# Nanobody design against a Halomonas thioesterase domain-containing protein

Target, thioesterase domain-containing protein from Halomonas: MSNPFIELVGAELVEQLPGQCLWRLDRRECHGNPHGSLHGGVISTLLDVACAYSGAIPLVPLKAVEANQRPATLSLTLQFLAKAKGNSFVAKGRRTGGGKRIFFAEAQLFSDDGTLVAMAMGSFCMQQADGLHATGEPANFDSI

Starting nanobody, numbered sequentially: EVQLVESGGGLVQAGGSLRLSCVASGIIIEESGMAWYRQPPGNERDWVATILWDVTLYADSVKGRFTVSRDNAKNTLYLQMNSLEPEDTATYYCWDGENKIWGQGTLVTVSS

Computed backbone of the complex, before any changes:
């Protein structure tokens, strides 16, 4: 999956299925503070991509012209539950609801020692292939 | 209430194998970060292995010899331990990282 910021951070997609995904981060020095915890921004990036990419593959196959790619984050709420110490971290995102254009998702981040270190929930918007929304048409929430 | 019950420990000769089990109740282990730790006699608990959905992670000292897995239908976590060495002697605990719950432990003794 090609995204310059995700590549800069070093997060890797492990698995992506309709309604869920797994991401892994192997820790680099640039991710943390001197005390060995991940920076809150890195944690936020992992949870954001886990949520967003959990809904990127439709739960039910759609016509190719409808199913079109990269979700934009509309809202993301995070809870930081424990210090993120360790050498590897795994995030799982899952879609929790929504329709064609707007979906809701949640994610959890665990450290390599099995500790749950953070969680998030958010809302996301599916986008057109070229990133344009030429008409500005309102989202239709009735089609959940 | 969440409970974790380990079993499968015992005495085994060096080079041998054991399979540990951790039966969980009160949680769905598929949805939690599950890990194995061990406490050698007179020492602190050390992390051994973790399973997070389809990702498995191992301490360097056990890579290639130990395999963590789970059976979601039985709500059971496993640790397959091969090529055992006397240094693997410890009480082994399973750990639920979401609820922060330990099992009671199962003793593994590896004789030379």

All structures and binding effects here are computed predictions, not experimental measurements.

## 1. Positions 52 and 98

With isoleucine in place of Leu52 and serine in place of Glu98, the nanobody's predicted affinity increases. In CDR2, Ile52 keeps leucine's hydrophobic contacts with target Val90 and Phe110 and adds Lys92. In CDR3, Ser98 only grazes target Leu116, where glutamate rested. Neither edit is tested alone, and both enter the working design.

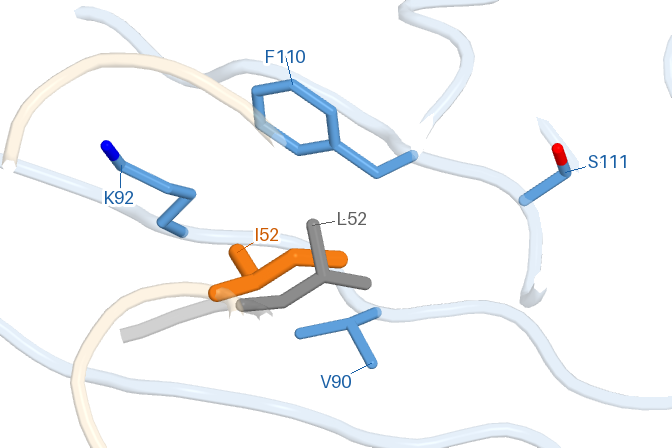
Isoleucine (orange) in place of Leu52 (gray), with target Val90, Lys92 and Phe110 (blue). Here and below, any dashes link polar atoms that lie close in one sampled model; the discussion ignores those that don't recur across predictions.

## 2. Positions 52 and 98

Arginine in place of Ile52 and glutamate in place of Ser98 sharply decrease predicted affinity. No reliable pose emerges. A long, charged side chain may suit target Val90 and Phe110 poorly, though the reversal at binder position 98 could contribute.

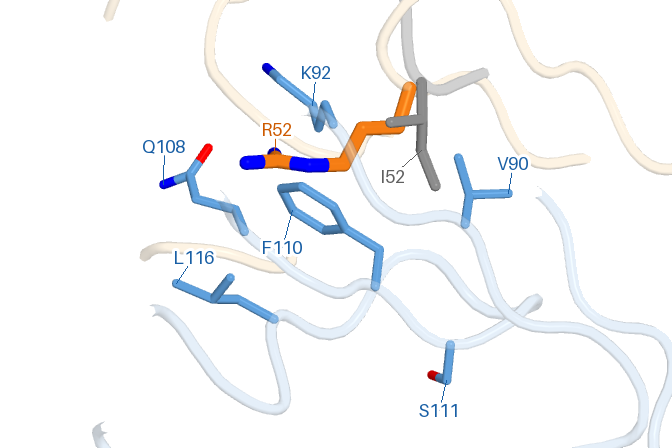
Arginine in place of Ile52, overlaid on the earlier pose near target Val90, Lys92 and Phe110.

## 3. Positions 54 and 57

The mutant with tyrosine in place of Asp54 and aspartate in place of Leu57 is predicted to bind far more weakly. Tyr54 replaces a like-charge pairing with a hydrogen bond to target Glu15, and Asp57 forms a salt bridge with target Arg24. These apparent gains may be outweighed by losing leucine's packing against target Ser88 and Asp112.

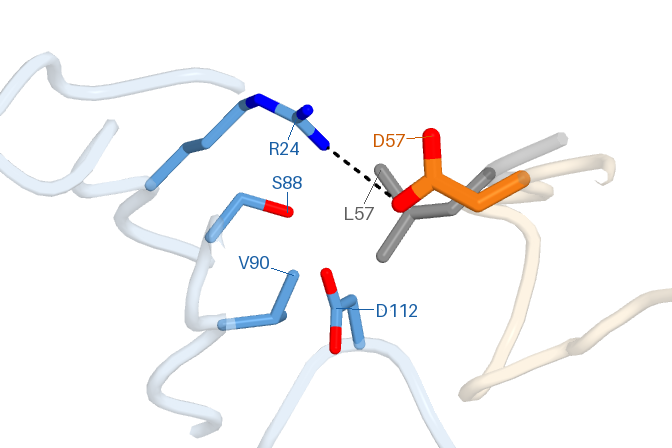
Aspartate in place of Leu57, with target Arg24, Ser88 and Asp112.

## 4. Position 33

Glutamate in place of Gly33 decreases predicted affinity greatly, leaving the binder's placement uncertain. This CDR1 glycine lies at the edge of contact with target Phe110 and Gly114, where there is probably little room for a charged side chain.

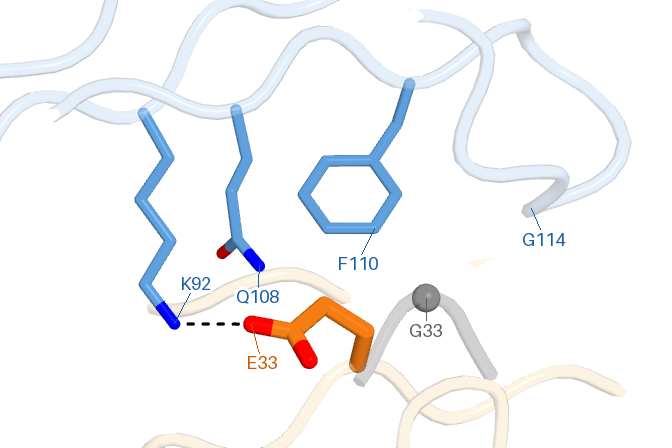
Glutamate in place of Gly33, with target Phe110 and Gly114.

## 5. Positions 31 and 53

Tryptophan in place of Glu31 and phenylalanine in place of Trp53 leave predicted affinity about the same. Trp31 trades a backbone hydrogen bond to target Lys92 for packing against Lys92 and Arg94. Phe53 retains target Leu22 and Lys92 while exchanging Gln20 for Phe110. The trades may cancel, and neither edit is kept.

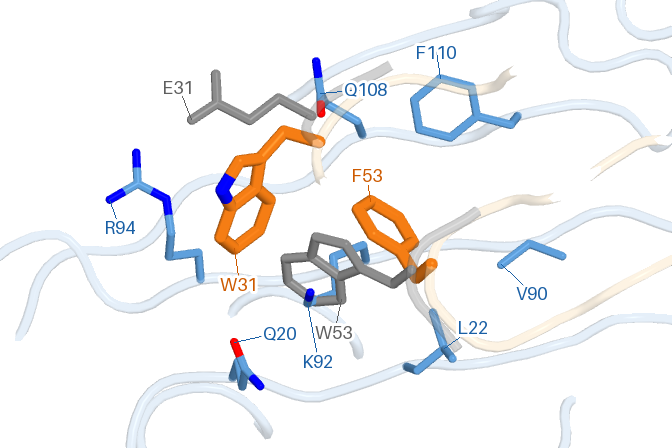
Tryptophan in place of Glu31 and phenylalanine in place of Trp53, with target Leu22, Lys92, Arg94 and Phe110.

## 6. Position 33

With proline in place of Gly33, the nanobody is predicted to bind much more weakly. Proline sits against target Phe110, and binder Tyr37 gains a hydrogen bond to the backbone of target Asp113. However, the backbone hydrogen bond between binder Gly97 and target Leu116 disappears, suggesting that the rigid ring disturbs the seating of CDR3.

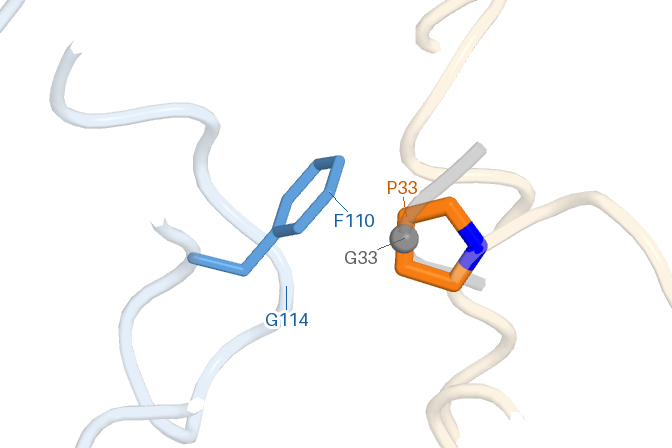
Proline in place of Gly33, with target Phe110 and Gly114.

## 7. Positions 30 and 97

Aspartate in place of Glu30 and tyrosine in place of Gly97 bring a large decrease in predicted affinity. The complex cannot be modelled with confidence. Glu30 only brushes target Lys92, whereas Gly97 bonds to the backbone of target Leu116, so crowding by tyrosine is a plausible but unisolated cause.

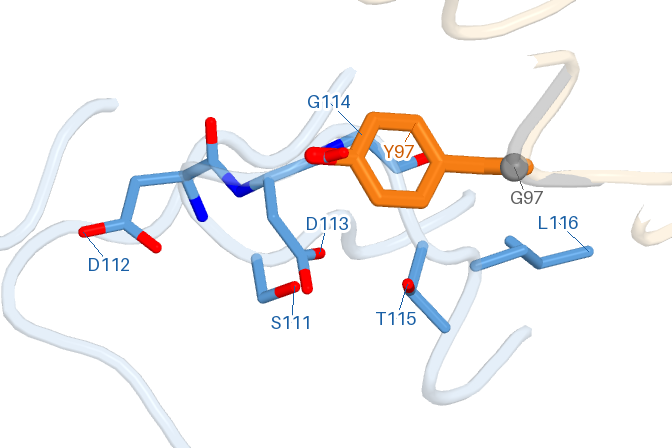
Tyrosine in place of Gly97, overlaid on the earlier pose near target Gly114, Thr115 and Leu116.

## 8. Positions 30 and 100

With lysine in place of Glu30 and leucine in place of Lys100, predicted affinity decreases. Glu30 lightly touches target Lys92, as Lys100 does target Ala82 and Thr115, while neither replacement holds a lasting contact. Binder Trp53 also changes partners. These shifts do not clearly explain the loss.

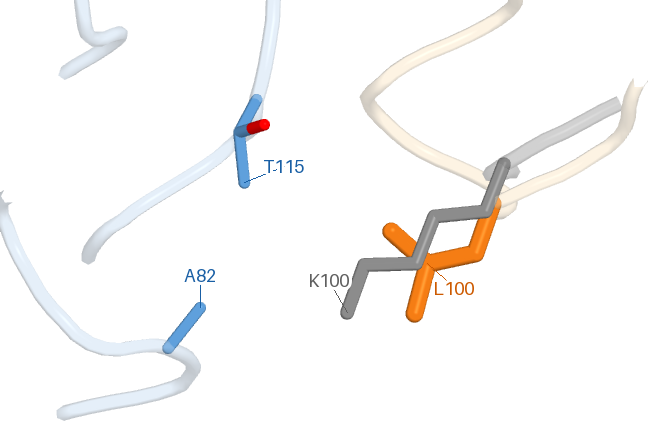
Leucine in place of Lys100, with target Ala82 and Thr115.

## 9. Positions 33 and 97

A mutant carrying proline in place of both Gly33 and Gly97 is predicted to bind more weakly. Pro33 meets target Phe110, and Pro97 meets target Gly114, but the backbone bond to target Leu116 is gone. Proline lacks glycine's amide hydrogen and flexibility, either of which may matter here.

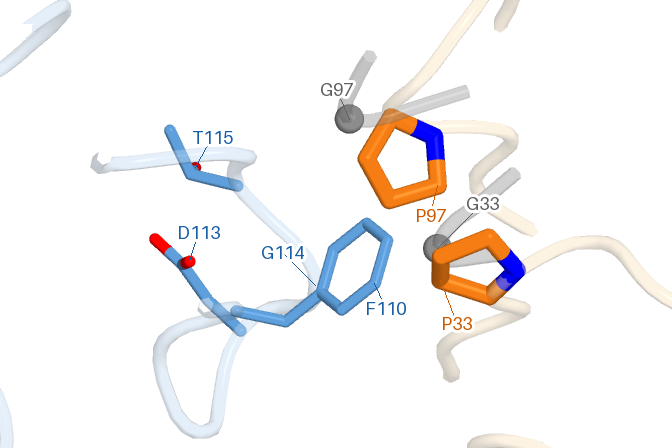
Prolines in place of Gly33 and Gly97, with target Phe110 and Gly114.

## 10. Positions 50 and 95

Serine in place of Thr50 and leucine in place of Trp95 decrease predicted affinity steeply. Ser50 keeps the hydrogen bond to the backbone of target Asp112 but loses threonine's packing there. Leucine's side chain cannot reproduce tryptophan's hydrogen bond to the backbone of target Asp113. Either loss could loosen the hold on this loop.

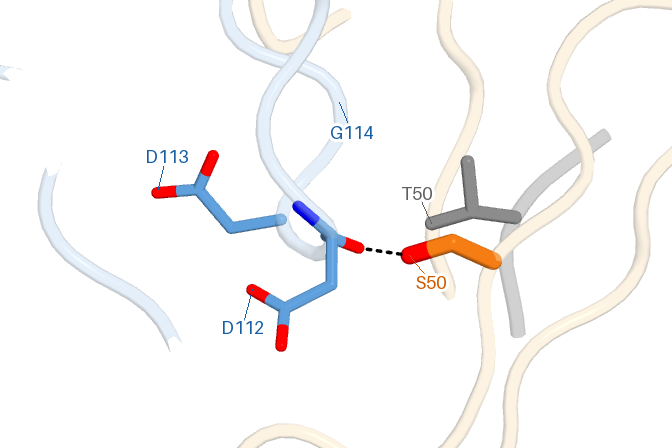
Serine in place of Thr50, with target Asp112, Asp113 and Gly114.

## 11. Positions 33 and 55

Given arginine in place of Gly33 and isoleucine in place of Val55, the binder is predicted to bind far more weakly. It has no dependable pose. Val55 normally lies against target Val14 and Val90. Crowding by Arg33 would fit the earlier results at that position, but isoleucine's share is unknown.

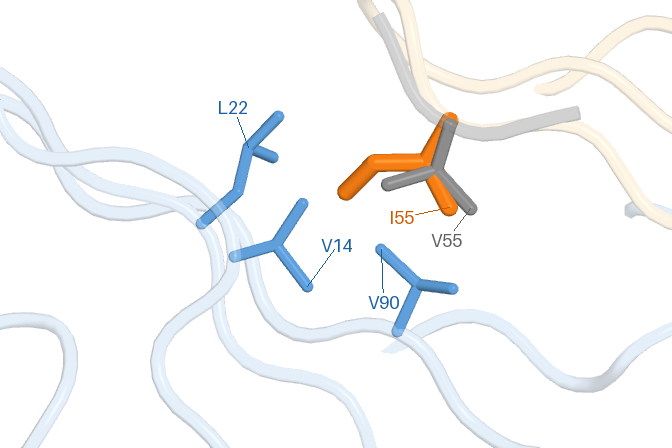
Isoleucine in place of Val55, overlaid on the earlier pose near target Val14, Leu22 and Val90.

## 12. Positions 35 and 50

Methionine in place of both Ala35 and Thr50 greatly decreases predicted affinity, and the binding geometry is unresolved. Ala35 skims target Asp113, while Thr50 hydrogen-bonds to target Asp112. The longer methionines may overfill this space, and they offer no hydroxyl.

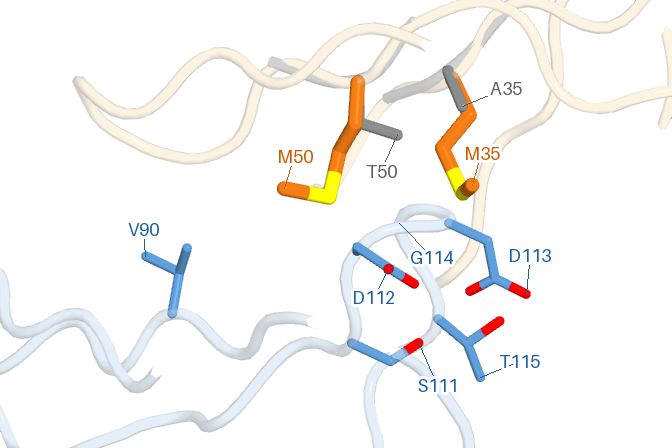
Methionines in place of Ala35 and Thr50, overlaid on the earlier pose near target Asp112 and Asp113.

## 13. Positions 32 and 50

With lysine in place of Ser32 and serine in place of Thr50, much weaker binding is predicted. No trustworthy pose is available to explain it. Lysine adds bulk and charge where Ser32 grazes target Phe110, and Ser50 may again sacrifice packing against target Asp112.

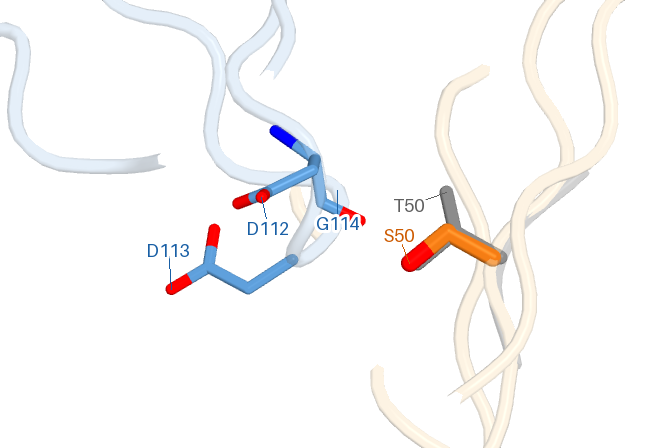
Serine in place of Thr50, overlaid on the earlier pose near target Asp112, Asp113 and Gly114.

## 14. Positions 31 and 53

The mutant with serine in place of Glu31 and tyrosine in place of Trp53 is predicted to bind more tightly. Ser31 gives up a backbone hydrogen bond to target Lys92 and only brushes Gln108 and Phe110. Tyr53 keeps an aromatic ring against target Leu22 and Lys92 but loses Gln20. The contacts do not explain the gain. Both edits join the working design.

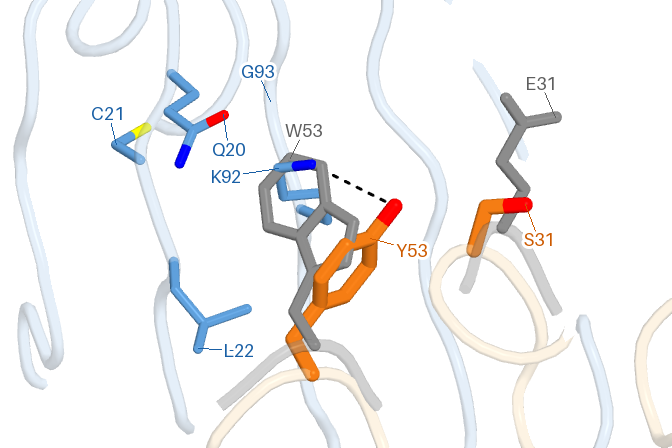
Serine in place of Glu31 and tyrosine in place of Trp53, with target Gln20, Leu22 and Lys92.

## 15. Position 57

Phenylalanine in place of Leu57 increases predicted affinity. The ring preserves leucine's contacts with target Ser88 and Asp112 and extends to Arg24 and Val90. Broader coverage of the strand surface probably outweighs a lost hydrogen bond between binder Tyr37 and target Asp113. The working design takes Phe57.

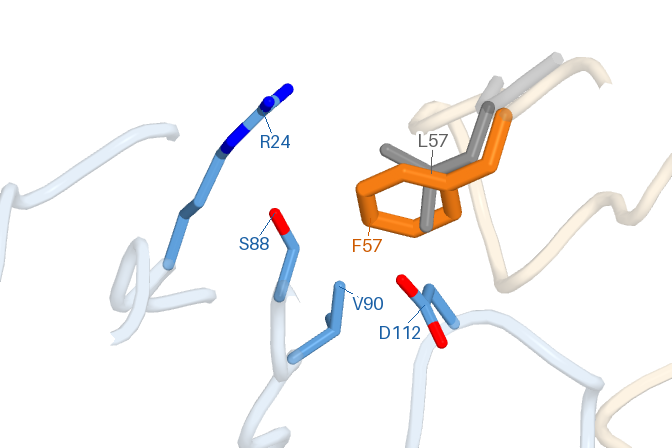
Phenylalanine in place of Leu57, with target Arg24, Ser88, Val90 and Asp112.

## 16. Positions 57 and 97

With asparagine in place of Phe57 and proline in place of Gly97, predicted affinity decreases sharply. No convincing complex is modelled. Asparagine removes the ring covering target Arg24 and Val90, while proline probably disrupts the backbone bond to target Leu116. Their effects cannot be separated.

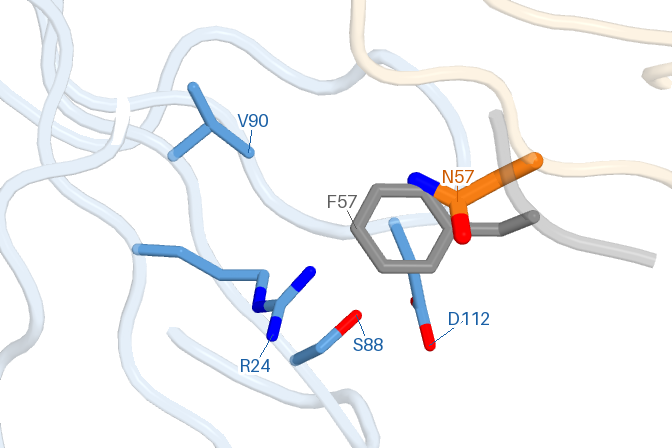
Asparagine in place of Phe57, overlaid on the earlier pose near target Arg24, Ser88, Val90 and Asp112.

## 17. Positions 98 and 100

Threonine in place of Ser98 and arginine in place of Lys100 leave predicted affinity essentially unchanged. Like serine, Thr98 only skims target Phe110, Gly114 and Leu116. Arg100 replaces lysine's glancing contacts with hydrogen bonds to the backbone of target Leu81 and Leu116, without evident benefit. Neither edit is kept.

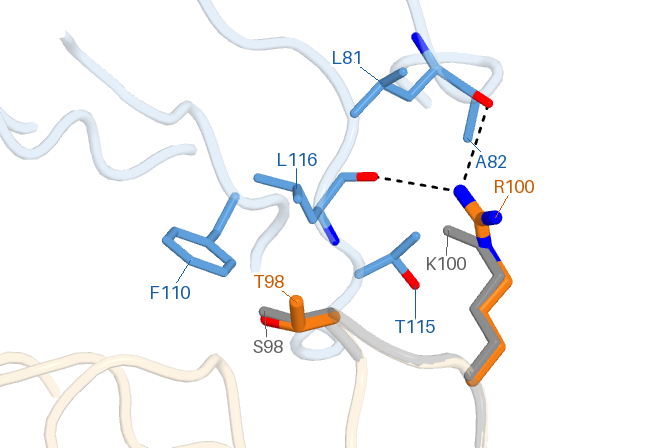
Threonine in place of Ser98 and arginine in place of Lys100, with target Leu81, Phe110 and Leu116.

## What the predictions favor

The best design is mutant 15, which carries Ser31, Ile52, Tyr53, Phe57 and Ser98. Its interface is confidently modelled, and it is predicted to bind far more tightly than the starting nanobody.

Final sequence: EVQLVESGGGLVQAGGSLRLSCVASGIIIESSGMAWYRQPPGNERDWVATIIYDVTFYADSVKGRFTVSRDNAKNTLYLQMNSLEPEDTATYYCWDGSNKIWGQGTLVTVSS

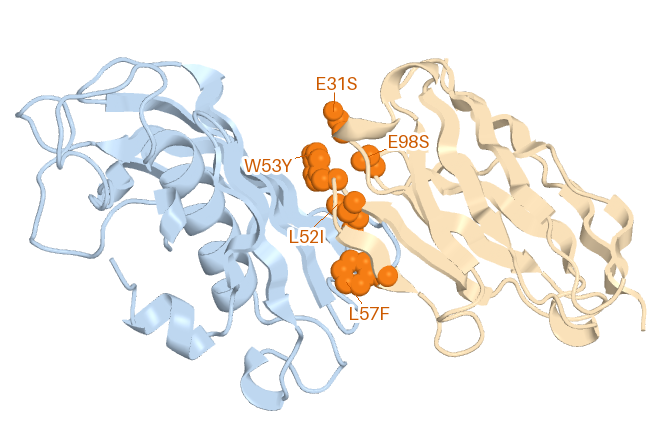
The final complex, with the target pale blue, the binder pale orange and the side chains that differ from the start as orange spheres.

On the target's strands, the predictions favor hydrophobic and aromatic side chains from CDR2. Binder Ile52 covers target Val90 and Phe110, Val55 also meets Val90, and Tyr53 lies against target Leu22 and Lys92. Binder Phe57, the only improvement isolated as a single edit, spans target Arg24, Ser88, Val90 and Asp112.

Along the target loop from Asp112 to Leu116, they favor a close fit with hydrogen bonds to the backbone. That means keeping the binder's Thr50, with its hydroxyl and methyl, the flexible Gly97 and a glycine at position 33. Binder Trp47 rests against this loop, and Trp95 and the small Ala35 are probably worth preserving too.

The predictions disfavor replacing binder Gly33. Paired edits also warn against bulk at binder positions 35, 50 and 97, serine at 50, charge at 52 and small polar residues at 57. An added hydrogen bond or salt bridge does not by itself ensure higher predicted affinity.